The target is a putative redox protein from Archaeoglobaceae, annotated as a regulator of disulfide bond formation: MKVRKSVDCIGMFCPTPLFEARKAVEEVEVGEIVEVLADDPSAKKDIPEWAERAGHEVVDVKEDDGVFIIKIRRGV

The starting binder is a 116-residue nanobody: QLQLVESGGGLVQAGGSLRLSCTASGSTYSMGWFRQGPGKEREFVAYIDAEFDRIYYADSVKGRFTISRDNAKNTLYLQMNSLKSEDTAVYYCAADPTPYSWKMVWGKGTRVTVSS

This is the structural model for those sequences.
Amino acid sequence: MKVRKSVDCIGMFCPTPLFEARKAVEEVEVGEIVEVLADDPSAKKDIPEWAERAGHEVVDVKEDDGVFIIKIRRGV
Amino acid sequence: QLQLVESGGGLVQAGGSLRLSCTASGSTYSMGWFRQGPGKEREFVAYIDAEFDRIYYADSVKGRFTISRDNAKNTLYLQMNSLKSEDTAVYYCAADPTPYSWKMVWGKGTRVTVSS
């Protein structure tokens, strides 16, 4: 899985990481992957929920030392 | 096609107030205000999440700005009080046309200039 774009949202609070993720997904092509780094617990839920409802695919969610690493494949 | 038209921008002295309006030409779900200051990237200001009936504000505007919505007029508002020079920006209205929109629809913006 190649990450086309990585967005650093560490230190940002709800809902800012979600809007950064949405912006990043618009900037890649369909089928490409965006990676989002966030440490706000709300982002762990909000970003995957938005992505799936918007027609994208959440391909991976990891947590490393309090940082959530969320990978989204653009679907539309 | 959903269109958003902002109005209410202008020149105002620091400490003053302005009220921005955004009229939507069709159905909207969640709506919000974003802004872009000189030489800066566009940033989140305030947002109404219709999915969970929640309102969010950026830390920099909490207590000074109030977002509200009049569904009968299909209009979003931003009441801006205690304005500071750092609030100078083009303010954009943005909306999700449906609960599961992948892309927000954006207005063309209204300019707010806060003089010291």

Numbering runs sequentially along each chain and follows no antibody scheme. All structures and outcomes here are computed, and nothing is measured at the bench.

The site is largely helical. Target Cys14, Pro15 and Phe19 form a hydrophobic patch, covered by binder Phe34, Phe44, Tyr47, Tyr56 and Met104. Target Arg22, Lys23 and Arg53 form salt bridges with binder Asp96, Glu41 and Glu51, respectively. Binder residues 100–103 lie across a surface that includes target Glu26, Trp50, Arg53 and Val76. Each step mutates the best design so far, called the template.

## Step 1: position 52

Owing to Phe52→Lys, the complex is predicted to strengthen. The phenylalanine only grazes target Glu49, whereas lysine forms a salt bridge with target Asp46. A positive charge apparently suits this acidic spot, even though binder Glu51 loses its bridge to target Arg53. The variant becomes the template.

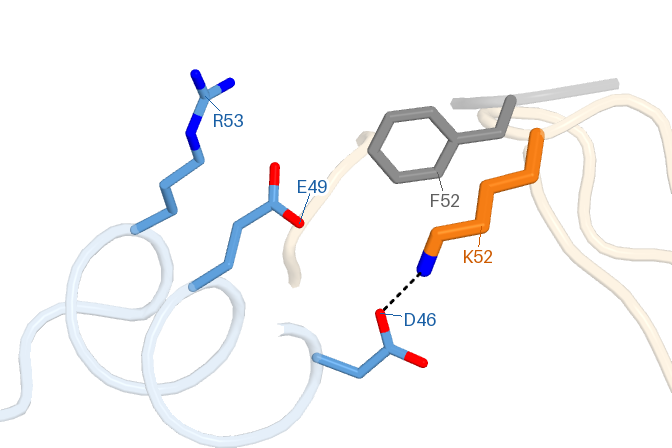
Phe52→Lys near target Asp46, Glu49 and Arg53, with the old side chain gray, the new one orange and target residues blue. Each close-up shows one of several predicted models, with close polar atoms joined by dashes; the text goes by what most predictions agree on, which may be fewer bonds.

## Step 2: positions 56 and 101

What Tyr56→Phe + Ser101→Glu does to predicted binding is reduce it. In the template, Tyr56 rests against target Cys14 and Pro15, and Ser101 makes backbone hydrogen bonds with target Arg22 and Trp50. The variant cannot be placed reliably, so the effects of the missing hydroxyl and the added charge remain unresolved.

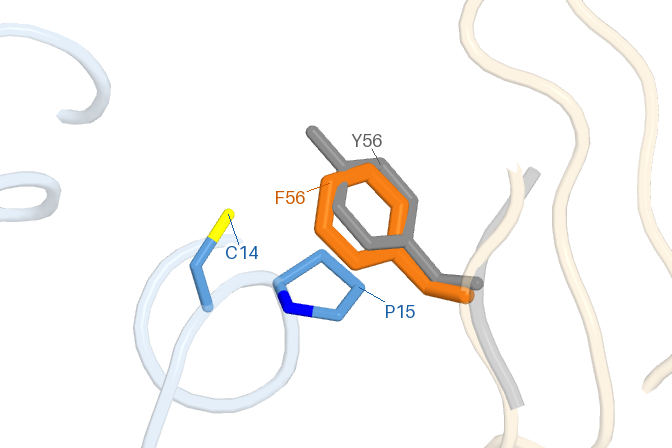
Tyr56→Phe beside target Cys14 and Pro15.

## Step 3: positions 47 and 96

As a result of Tyr47→Phe + Asp96→Glu, much predicted affinity is lost. Tyr47 normally contacts target Phe19, while Asp96 pairs with target Arg22. Both mutations are conservative, yet no dependable pose emerges to explain the drop.

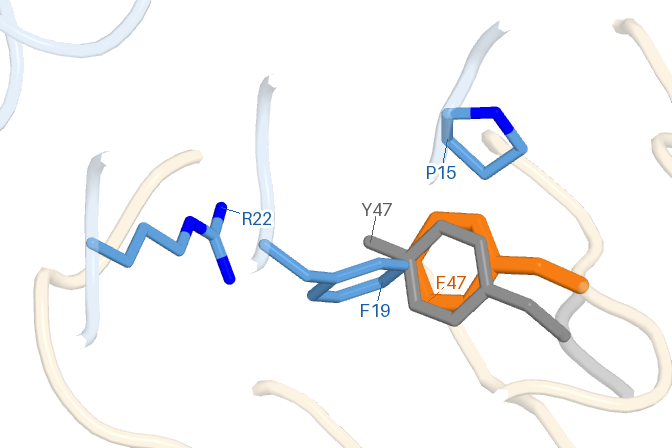
Tyr47→Phe with target Pro15, Phe19 and Arg22.

## Step 4: positions 56 and 101

The Tyr56→Val + Ser101→Gln variant, modelled with the target, seems a far weaker binder, and its placement is uncertain. Valine lacks the ring that covers target Cys14 and Pro15, and glutamine may crowd the backbone bonds to target Arg22 and Trp50. Either could be responsible.

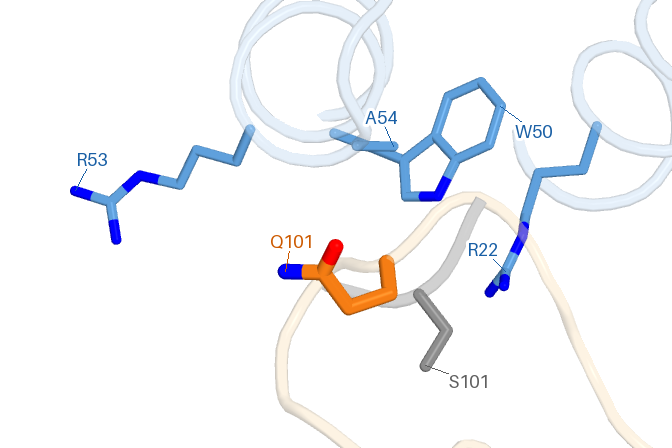
Ser101→Gln laid onto the template's pose, near target Arg22, Trp50, Arg53 and Ala54.

## Step 5: positions 47 and 103

With Tyr47→Trp + Lys103→Arg, the modelled complex strengthens. Tryptophan keeps the contact with target Phe19 and offers a broader ring. Arginine, like lysine, lies against target Glu26, though it also approaches the positive target Arg74. Their separate contributions are unknown, and both enter the template.

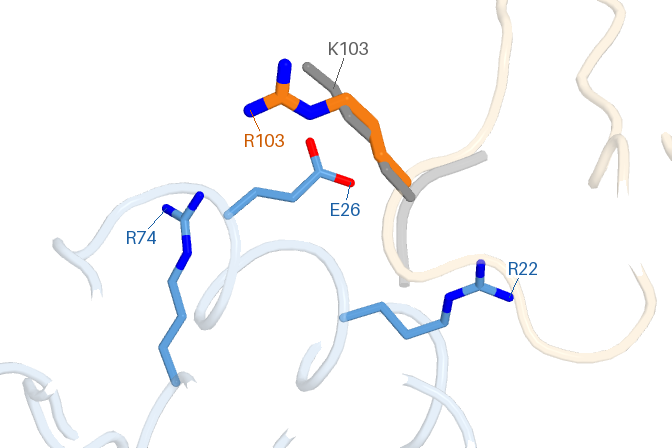
Lys103→Arg among target Arg22, Glu26 and Arg74.

## Step 6: positions 51 and 104

Relative to the template, Glu51→Asp + Met104→Glu sharply reduces computed binding. Beforehand, Glu51 is again paired with target Arg53, and Met104 sits against target Phe19 and Arg22. The variant has no trustworthy pose, but putting a charge against the hydrophobic patch is a plausible cost.

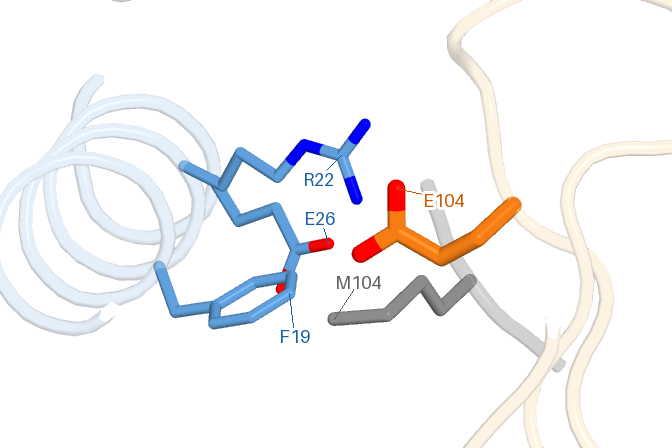
Met104→Glu near target Phe19, Arg22 and Glu26.

## Step 7: positions 47 and 52

As a result of Trp47→Ile + Lys52→His, expected affinity falls steeply. Isoleucine removes the aromatic partner of target Phe19, and the mostly neutral histidine is a poor substitute in the salt bridge to target Asp46. Both explanations are inferences, since the new contacts cannot be established.

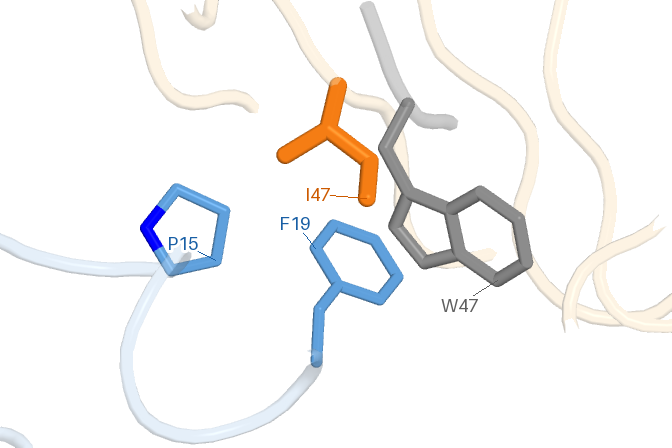
Trp47→Ile beside target Pro15 and Phe19.

## Step 8: position 96

Modelled in complex, the Asp96→Leu variant appears to bind far more weakly and finds no convincing pose. Leucine has a similar branched shape but no charge to offer target Arg22. This single mutation isolates Asp96 as important, probably for its salt bridge.

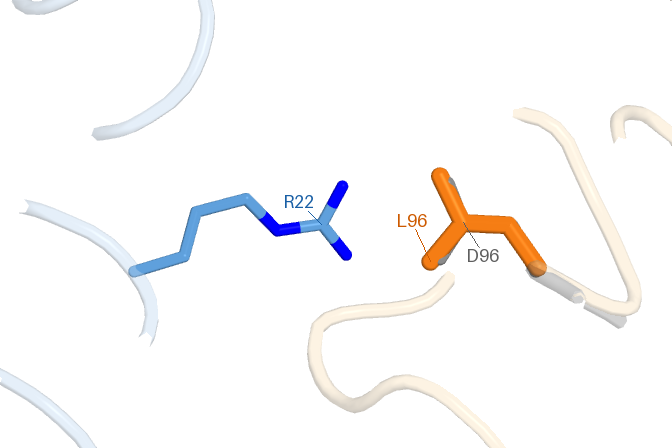
Asp96→Leu laid onto the template's pose, facing target Arg22.

## Step 9: positions 47 and 96

Owing to Trp47→Ile + Asp96→Gln, the predicted complex weakens greatly, and its geometry is uncertain. The binder gives up both a ring against target Phe19 and the charge opposite target Arg22. Glutamine can form hydrogen bonds but cannot replace an ion pair.

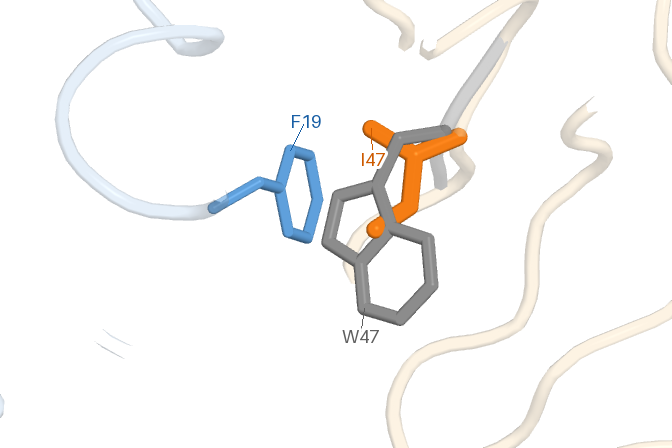
Trp47→Ile laid onto the template's pose, next to target Phe19.

## Step 10: position 56

What Tyr56→Arg does to modelled binding is cut it severely. No reliable arrangement emerges, but a flexible, charged side chain is presumably a poor replacement for the flat ring over target Cys14 and Pro15.

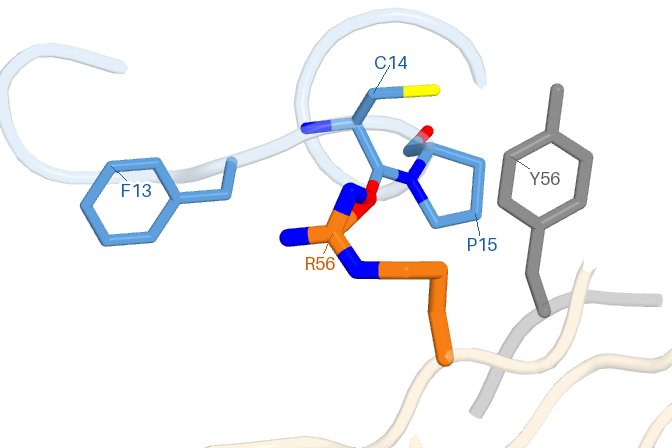
Tyr56→Arg near target Phe13, Cys14 and Pro15.

## Step 11: positions 56 and 103

Through Tyr56→Trp + Arg103→Glu, a great deal of computed affinity is lost. Tryptophan still covers target Cys14 and Pro15, but Glu103 brings a negative charge to target Glu26, suggesting repulsion. Binder Ser101 also loses both backbone hydrogen bonds, and binder Lys52 nears the like-charged target Lys45. New bonds from binder Lys52 and Pro99 to target Glu49 and Arg53, respectively, evidently do not compensate.

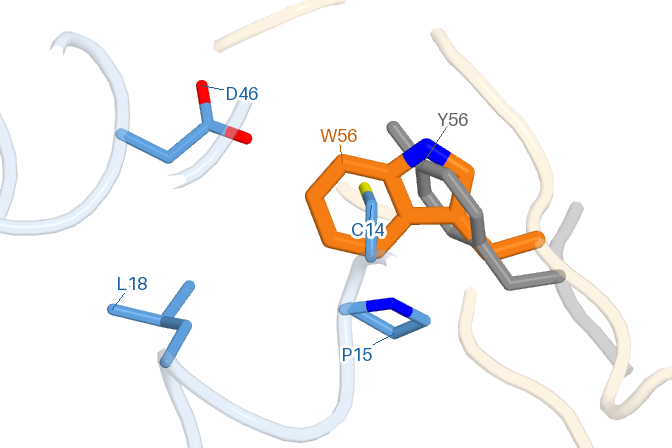
Tyr56→Trp with target Cys14, Pro15, Leu18 and Asp46.

## Step 12: positions 51 and 102

The Glu51→Asp + Trp102→Pro variant, as modelled, seems a far stronger binder. The shorter Asp51 gives up the bridge to target Arg53 and has no steady partner. Where Trp102 touches target Arg74 and Val76, proline touches only Val76, and binder Arg103 gains a hydrogen bond to that residue's backbone. Proline may hold the loop in a favorable shape, but the contacts alone do not explain so large a gain, and neither mutation is tested alone. Both join the template.

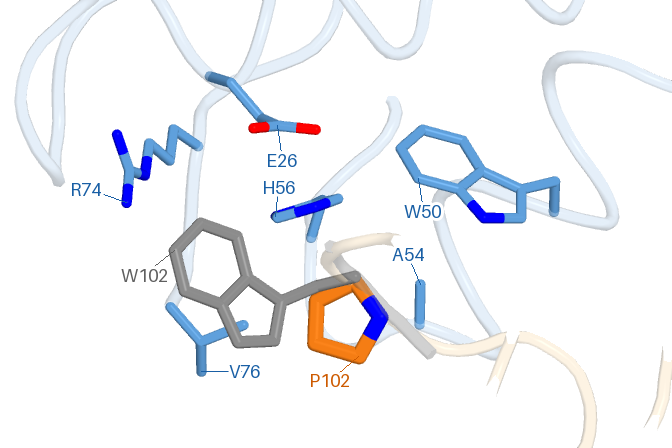
Trp102→Pro amid target Glu26, Trp50, Ala54, His56, Arg74 and Val76.

## Step 13: positions 100 and 102

With Tyr100→His + Pro102→Lys, the complex is expected to weaken greatly. Tyr100 spans target Glu49, Trp50 and Arg53, whereas the smaller histidine merely brushes target Arg53 and Ala54. Lys102 still reaches target Val76, but the hydrogen bonds of binder Ser101 and Arg103 disappear. The loop seems to sit less well, although binder Asp51 and Pro99 gain bonds to target Arg53.

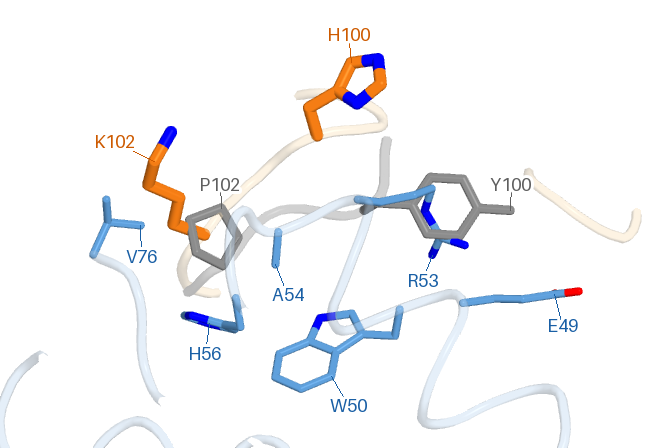
Tyr100→His + Pro102→Lys near target Glu49, Trp50, Arg53 and Val76.

## Step 14: positions 96 and 103

Compared with the template, Asp96→Ser + Arg103→Asp reduces predicted binding drastically and leaves the pose undetermined. Serine removes the countercharge to target Arg22, while an acid replaces the arginine that meets target Glu26 and Val76. Charge matching probably suffers at both positions.

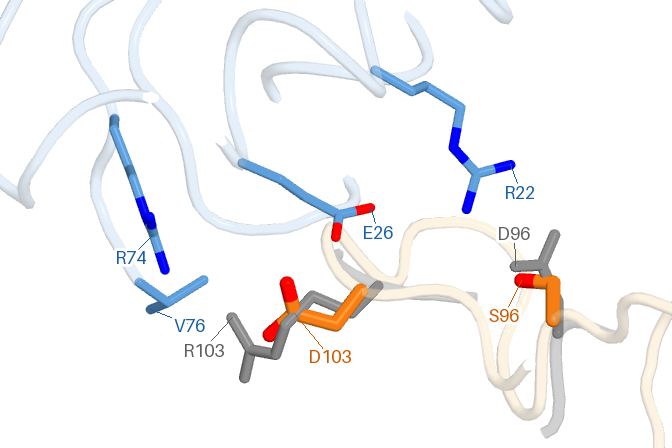
Asp96→Ser + Arg103→Asp laid onto the template's pose, with target Arg22, Glu26, Arg74 and Val76.

## Step 15: positions 102 and 103

As a result of Pro102→Val + Arg103→Asp, modelled affinity drops sharply. Valine preserves the packing against target Val76, but Asp103 lacks arginine's hydrogen bond there and sits close to the negative target Glu26. Binder Tyr100 slips off target Glu49 and Trp50, and binder Ser101 loses its bond to target Arg22. Repulsion is a likely contributor, as in step 11.

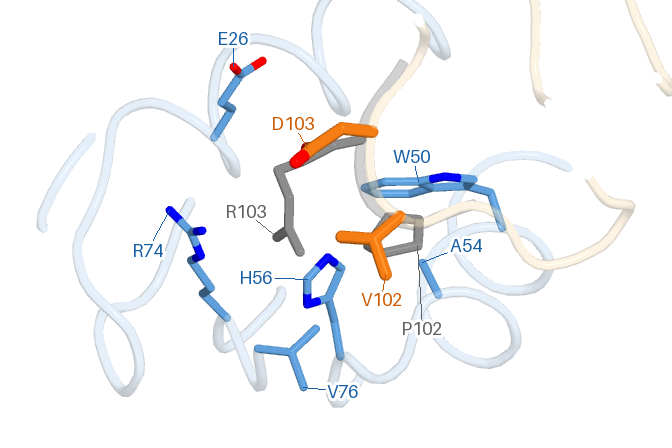
Pro102→Val + Arg103→Asp near target Glu26, Trp50, Arg74 and Val76.

## Step 16: positions 96 and 101

The Asp96→Glu + Ser101→Phe variant looks far weaker when modelled, with no credible placement. A longer acid may misalign the bridge to target Arg22, and a bulky ring may disturb the backbone bonds to target Arg22 and Trp50. The two effects cannot be separated.

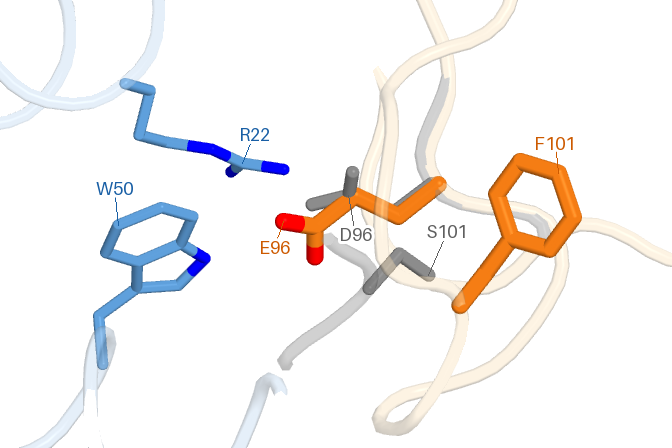
Asp96→Glu + Ser101→Phe laid onto the template's pose, beside target Arg22 and Trp50.

## The final template and the target's preferences

The best design is that of step 12: QLQLVESGGGLVQAGGSLRLSCTASGSTYSMGWFRQGPGKEREFVAWIDADKDRIYYADSVKGRFTISRDNAKNTLYLQMNSLKSEDTAVYYCAADPTPYSPRMVWGKGTRVTVSS

It carries Tyr47→Trp + Glu51→Asp + Phe52→Lys + Trp102→Pro + Lys103→Arg. Its interface is modelled with confidence, and it is predicted to bind far better than the start.

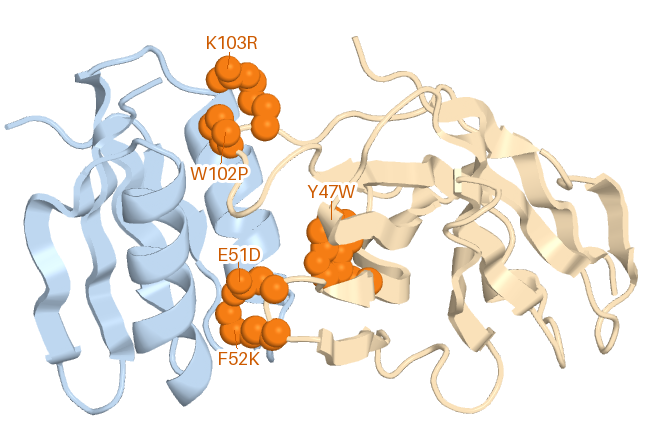
The final complex, with the target pale blue, the binder pale orange and side chains that differ from the start as orange spheres.

The predictions favor hydrophobic cover for target Phe19, supplied by binder Phe34, Phe44, Trp47 and Met104, along with binder Tyr56 over target Cys14 and Pro15. Around this patch they favor complementary charges: binder Asp96 with target Arg22, binder Lys52 with target Asp46 and Glu49, and binder Arg103 beside target Glu26. Binder Glu41 also pairs with target Lys23, though it is never varied.

In the binder's loop, they favor a broad aromatic Tyr100, a small Ser101 with its backbone bonds intact, and Pro102, which is introduced together with Asp51.

They disfavor leucine at binder position 96 and arginine at 56. On the less direct evidence of paired mutations, they also disfavor the other replacements tried at 96, acids at 103 or 104, larger side chains at 101, and isoleucine at 47.